# Nanobody swaps against a probable chorismate pyruvate-lyase

Target, a probable chorismate pyruvate-lyase from Pseudomonadota: MKIRSSPFPFRAAWLPKPPASGAYRHWLVDNGSLTQRLRKHCAAFSVERVRQRWARPLPDEAMLLRMRPHERALLREVSLCCDGVQVVFAHSVLPRNSLRGAWHNLGRLGAKPLGAALFAHPEVVRTPLAFRKILPRHALYARAVEHLTERPACLWARRSVFMLHNAPILVTEVFLPGVLE

Starting nanobody (VHH), numbered sequentially along the chain: QVQLQESGGGLVQAGGSLRLSCAASGRTSSIAAMGWFRQAPGKEREFVAAVLWESGITYYADSVKGRFTISRDNAKNTVFLQMNSLKPEDTAVYYCAGLVEYTNTADQGKYNYWGKGTQVTVSS

Computed backbone of the complex, before any changes:
Amino acid sequence: MKIRSSPFPFRAAWLPKPPASGAYRHWLVDNGSLTQRLRKHCAAFSVERVRQRWARPLPDEAMLLRMRPHERALLREVSLCCDGVQVVFAHSVLPRNSLRGAWHNLGRLGAKPLGAALFAHPEVVRTPLAFRKILPRHALYARAVEHLTERPACLWARRSVFMLHNAPILVTEVFLPGVLE
Amino acid sequence: QVQLQESGGGLVQAGGSLRLSCAASGRTSSIAAMGWFRQAPGKEREFVAAVLWESGITYYADSVKGRFTISRDNAKNTVFLQMNSLKPEDTAVYYCAGLVEYTNTADQGKYNYWGKGTQVTVSS
């Protein structure tokens, strides 16, 4: 996967490095395929709780993707699981123009890992990873912890934009305490 | 170990068609993707097409889009390359390759397993 600079600056809350991220750091900064790493890490890797809906992304996500106000995208959310335990909540934003064009193959993923298809593409480039501590008031927090029995005080997330012929997709991965076990 | 065996190469006139097959045997459960590469005389080996094993998603080099189709039969551990509207510049040795890692399918240096190759010759 070739990594190129984003044409957009980092947003104020998303940082180029994840300071004080502790045990999460080596997961956060790994530029390789998370899907591949989890398949090696887990005895039984699975993609679960697939949810897709047409909706407006978060304002900073829309700005990063150069979307117009009120424009809707396909929001794909899944739980990445190790041996039945949730370890990552993945939140992806797929603009309509991207799915109708360069990314048309992604419409049939179902429960299959999105990251595997993105990393396999010969022409895809990826922006550098950006990082954020996710506190309970953040919109992604509630979605990320929805099926957890205990609610952590904070979580760590990373994101990057995958580009194919100027068609963007945003992938955000929120790491859950289960990944540390 | 995985073993790959290509078949279906040969001589064909321009505008014709050929179908290549690649049968995989051995410890095939580790395969994430299968690809076809080709090497013409005096040229570097180049990417032709790939298919992700689990999802069936396909990728093609620009030079073959619309003319070539990659497909797979998971039950038989076999990948196919249907080559239509063949041109003299398609003349090459075609190699089947197996990829274990989820990575750029056009990056030949990442492929773990390679067949011996099959000659395709397109006469004008």

All structures and binding effects here are computed and would need experiments to confirm them.

## 1. E54W

The CDR2 swap E54W was predicted to diminish binding sharply relative to the starting design, the first reference. The nanobody's Glu54 had formed a salt bridge with Arg39 on a target helix, whereas the mutant could not be docked with confidence. Losing the charge pair and adding a bulky indole may both have contributed.

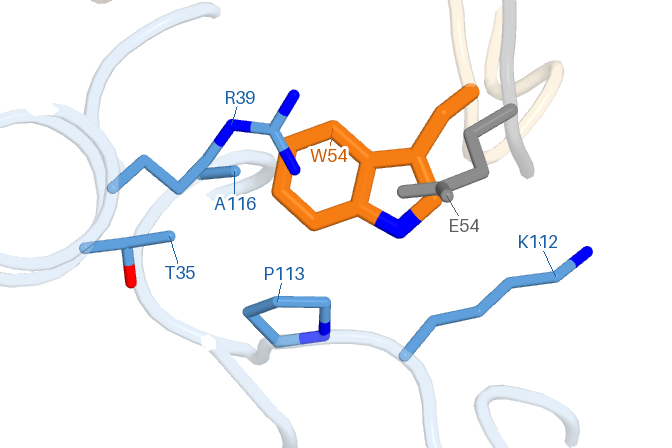
E54W near target Arg39, Lys112 and Pro113, with the old side chain in gray, the new one in orange and target residues in blue. Dashes in these pictures mark polar contacts in a single prediction; a bond that most other predictions lack is treated as absent in the text.

## 2. T58S

T58S, also in CDR2, was computed to be neutral. Thr58 had only grazed the target's Asn105, and serine made no lasting contact, so the lost methyl group probably did little at the interface. The reference kept threonine.

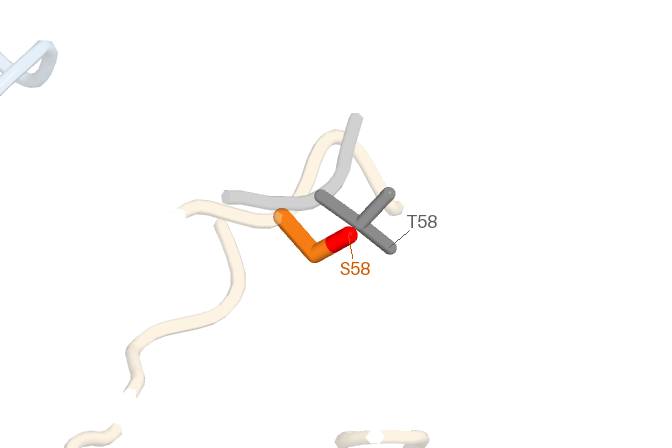
T58S, with no target residue close enough to be drawn.

## 3. I57F

The CDR2 mutant I57F was expected to enhance affinity and became the reference. Ile57 had rested against the target's Asn105, while phenylalanine also reached Leu109 and Ala117. The broader ring plausibly covered more of this nonpolar patch. Elsewhere, the nanobody's Glu101 gained a salt bridge to target Lys40.

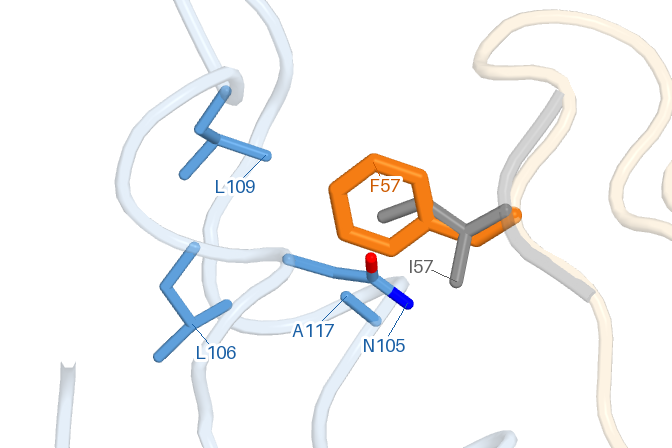
I57F with target Asn105, Leu106, Leu109 and Ala117.

## 4. S55N

S55N in CDR2 was predicted to destabilize the complex and was dropped. Both serine and asparagine lay against Lys112 in a target loop, and the nanobody's Glu54 added a backbone hydrogen bond to that lysine. These contacts did not account for the decline.

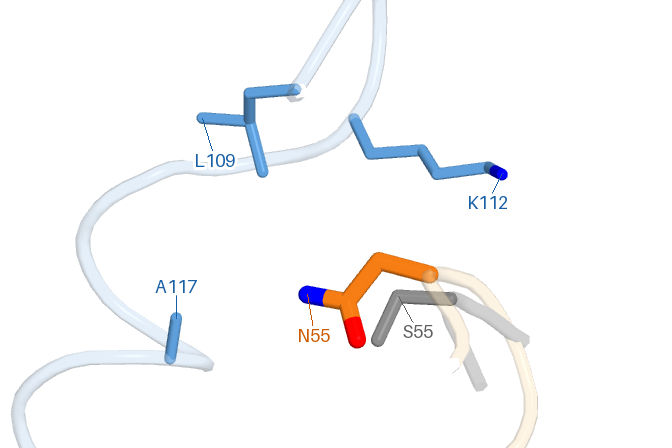
S55N with target Leu109, Lys112 and Ala117.

## 5. L52Y/S55R

Together, the CDR2 swaps L52Y/S55R were computed to be highly unfavorable, and neither was kept. Leu52 had packed against target Ala120 and Ser55 against target Lys112, but the mutant had no reliable binding mode. Tyrosine may have crowded the helix, or arginine may have been repelled by the lysine. The pair could not separate these possibilities.

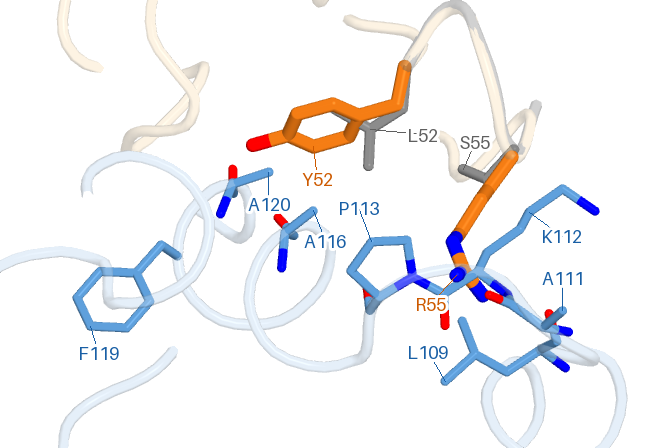
L52Y/S55R laid onto the reference pose, near target Lys112, Ala116 and Ala120.

## 6. Y59F

With Y59F in CDR2, the expected affinity was essentially unchanged. Removing the hydroxyl cost a hydrogen bond to the backbone of target Ala117, but the ring still sat against Ala120, His121 and Pro122. This suggested that the packing mattered more than the bond. Tyrosine stayed in the reference.

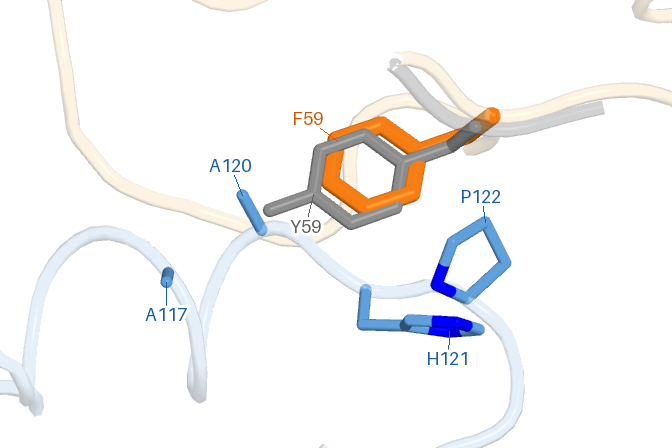
Y59F with target Ala117, Ala120, His121 and Pro122.

## 7. Y59P/N104S

Combining CDR2 and CDR3 swaps in Y59P/N104S was predicted to destabilize the complex severely. The nanobody's Asn104 had made a backbone-to-backbone hydrogen bond with target Phe119 and, like Tyr59, had leaned on target Pro122. The mutant gave no dependable pose and was discarded. Proline removed the ring and may have distorted the strand, but the damage could not be assigned to either swap alone.

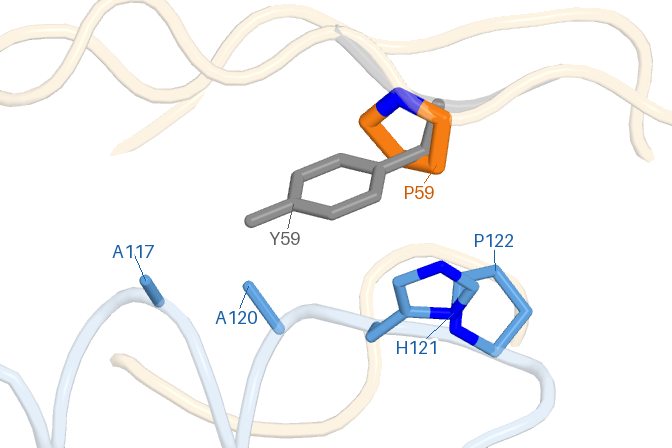
Y59P laid onto the reference pose, near target Ala117, Ala120, His121 and Pro122.

## 8. E54L

E54L was expected to reduce affinity, so glutamate was retained. Leucine gave up the salt bridge to target Arg39 and merely brushed Lys112. With both leucine and tryptophan faring worse, an acid appeared to suit this basic neighborhood better than a hydrophobic group.

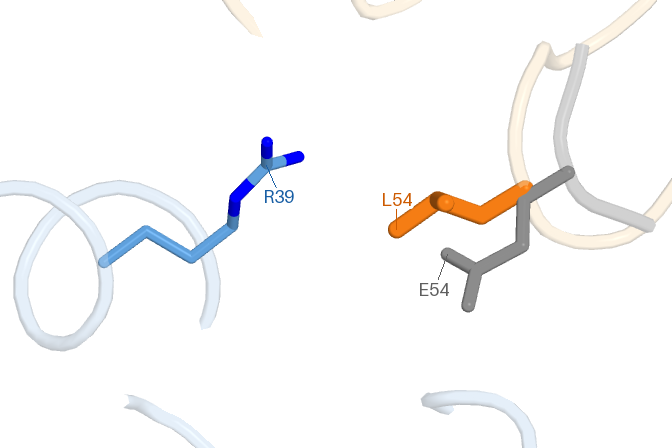
E54L with target Arg39.

## 9. W53L/T103V

W53L/T103V, spanning CDR2 and CDR3, was predicted to boost binding, and both swaps entered the reference. Neither tryptophan nor leucine at position 53 held a steady contact with the target. Valine at 103 only skimmed target Phe119 and Ala120, as threonine had. The contacts left the gain unexplained, and neither swap could be credited alone.

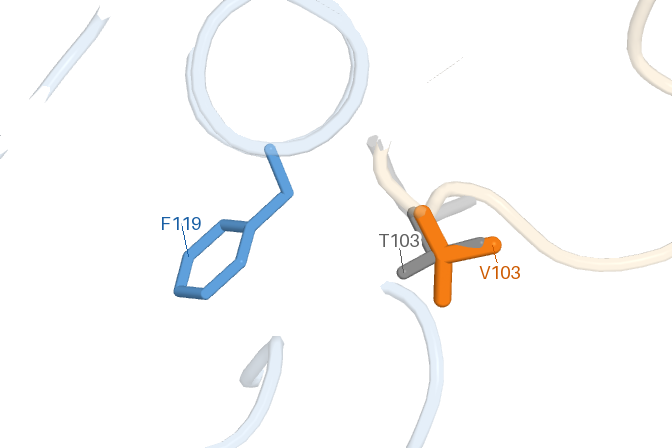
T103V with target Phe119.

## 10. Y102G

The CDR3 swap Y102G was computed to be unfavorable and was not kept. Tyr102 had hydrogen-bonded through its backbone to target Gln36 and packed against Arg39 and Ala116, whereas glycine made only glancing contacts. The nanobody's Glu101 picked up packing against target Lys40, but its Asn104 slipped off target Pro122. Removing the ring probably left a gap and loosened the loop.

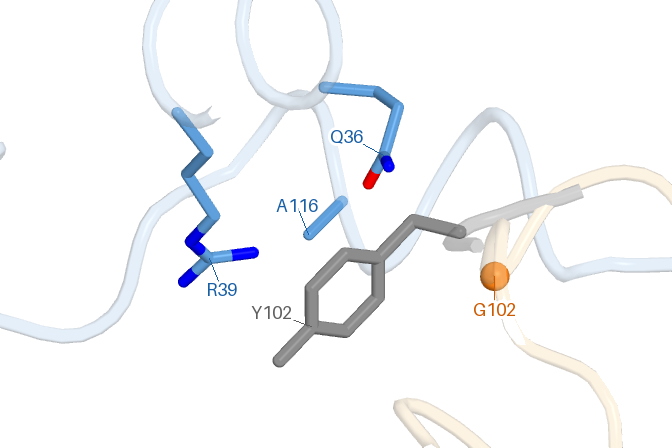
Y102G with target Gln36, Arg39 and Ala116.

## 11. S55N

On the reference that now carried W53L/T103V, S55N was predicted to leave binding about the same. Serine's packing on target Lys112 gave way to light contacts with Leu109, Lys112 and Ala117, while the nanobody's Glu54 settled against target Pro113. The earlier penalty seemed to depend on the background, but asparagine helped in neither setting, and serine remained.

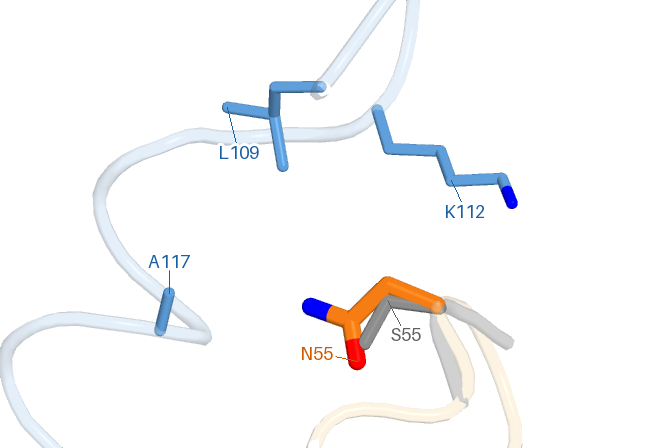
S55N with target Leu109, Lys112 and Ala117.

## 12. F57I

Reverting position 57 with F57I was predicted to diminish binding, so Phe57 stayed. Its ring had lain across target Asn105, Leu106, Leu109 and Ala117, a surface that isoleucine scarcely reached. This agreed with the forward swap and supported the idea that the patch needed a larger side chain.

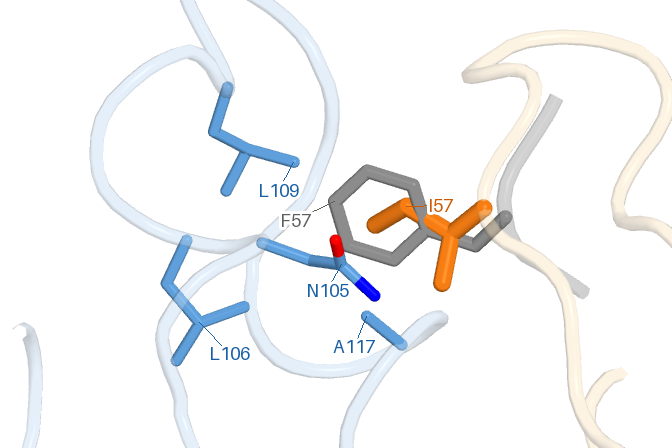
F57I with target Asn105, Leu106, Leu109 and Ala117.

## 13. N104W

A steep reduction in affinity was expected for N104W, which was rejected. Asn104 had held CDR3 against target Phe119 and Pro122, and with tryptophan no trustworthy pose emerged. The indole may not have fitted where the two backbones met so closely.

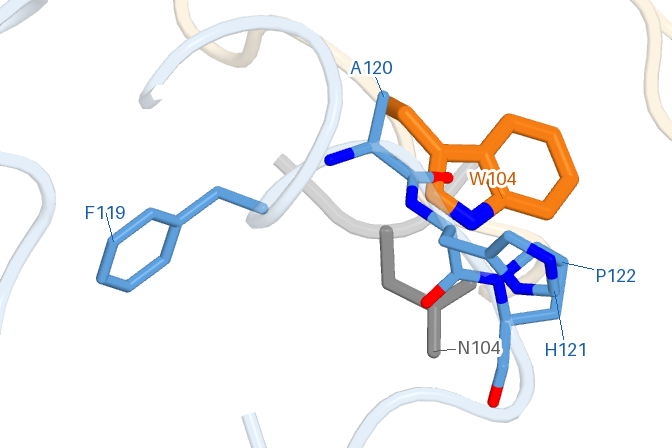
N104W laid onto the reference pose, near target Phe119, Ala120, His121 and Pro122.

## 14. Y59L

Y59L was computed to be strongly unfavorable and was set aside. Tyr59 had bonded to the backbone of target Ala117 and covered Ala120, His121 and Pro122, while the leucine mutant's placement was uncertain. Since phenylalanine had been tolerated, the position seemed to need a flat aromatic ring, with hydrophobicity alone falling short.

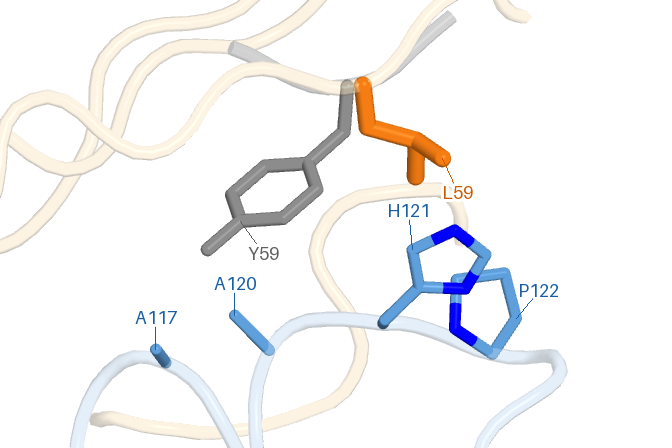
Y59L with target Ala117, Ala120, His121 and Pro122.

## 15. S55F

S55F was predicted to stabilize the complex greatly and became the reference. Where serine had packed only on target Lys112, phenylalanine spread over Leu109, Lys112, Pro113, Ala116 and Ala117. The ring probably buried a nonpolar surface, including the lysine's aliphatic stem, that small polar residues had left open. The nanobody's Tyr59 lost its hydrogen bond to target Ala117, which Y59F had already suggested was dispensable.

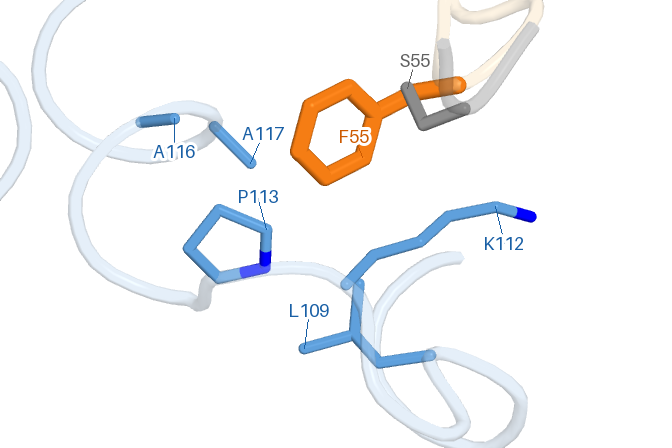
S55F with target Leu109, Lys112, Pro113, Ala116 and Ala117.

## 16. N104A

For N104A, the prediction was greatly diminished binding, and asparagine was kept. The mutant had no credible pose, although alanine could in principle have preserved the backbone bond to target Phe119. Bulk therefore could not explain every loss at this position. Asparagine's side chain may have been needed to pack on target Pro122 or to shape CDR3.

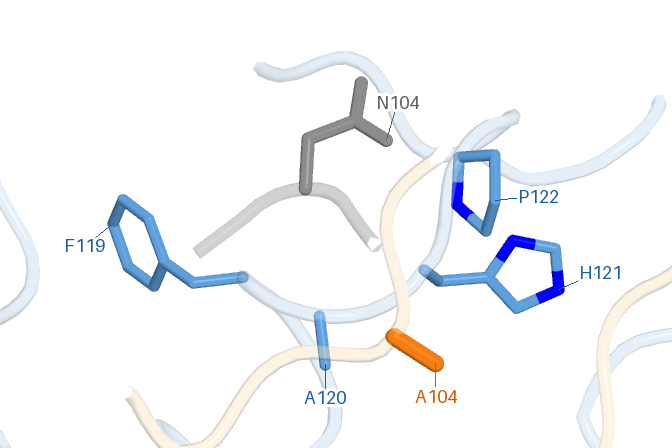
N104A laid onto the reference pose, near target Phe119, Ala120, His121 and Pro122.

## 17. F55A/Y102F

F55A/Y102F was expected to reduce affinity substantially and was not adopted. Alanine at 55 packed on target Lys112 and made a backbone hydrogen bond to it, but gave up the rest of phenylalanine's patch. Phe102 kept tyrosine's backbone bond to target Gln36 and its packing on Ala116, and added Arg39. The nanobody's Tyr59 also regained its bond to target Ala117. The lost ring at 55 was the likelier cause, though neither swap was made alone.

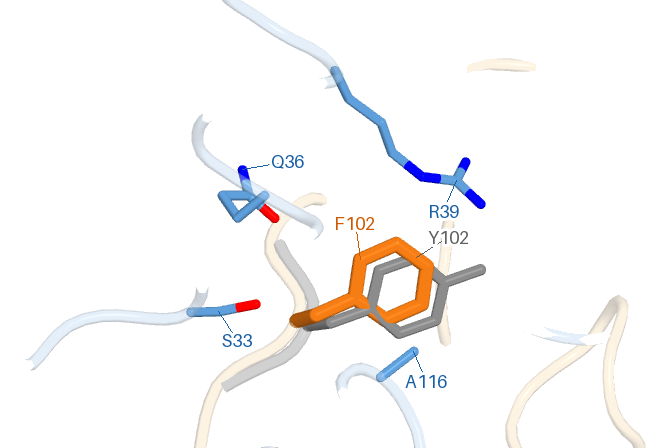
Y102F with target Ser33, Gln36, Arg39 and Ala116.

## Final design and target preferences

The best design overall was the reference from mutant 15, carrying W53L/S55F/I57F/T103V. It had a confidently modelled interface and was predicted to bind far better than the starting nanobody.

Final sequence: QVQLQESGGGLVQAGGSLRLSCAASGRTSSIAAMGWFRQAPGKEREFVAAVLLEFGFTYYADSVKGRFTISRDNAKNTVFLQMNSLKPEDTAVYYCAGLVEYVNTADQGKYNYWGKGTQVTVSS

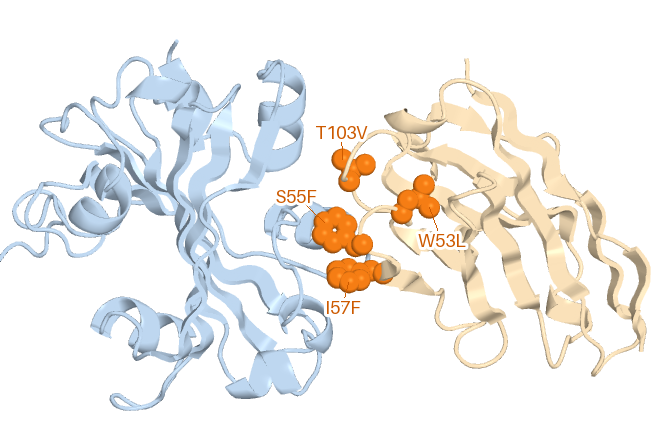
The final complex, with the target in pale blue, the nanobody in pale orange and side chains that differ from the start as orange spheres.

The predictions favored aromatic CDR2 side chains against the target's helix around Ala117 and its flanking loops. Phe55 and Phe57 covered the surface around target Leu109 and Ala117, and position 59 needed a ring, tyrosine or phenylalanine, against Ala120, His121 and Pro122. The nanobody's Leu52 added packing on target Ala120.

In CDR3, they favored keeping Asn104 and a ring at position 102. Asn104 and Thr105 formed backbone hydrogen bonds with target Phe119 and Ala120, and the nanobody's Ala106 rested on target Pro122. Salt bridges joined the nanobody's Glu101 to target Lys40 and its framework Lys65 to target Glu123, although framework Asp62 remained near that same acid. Glutamate was preferred at position 54 wherever it was tested, even though its bridge to target Arg39 was not among the final contacts.

The predictions argued against hydrophobic replacements for Glu54, small side chains at 55, aliphatic ones at 57 or 59, glycine at 102, and either enlarging or trimming Asn104.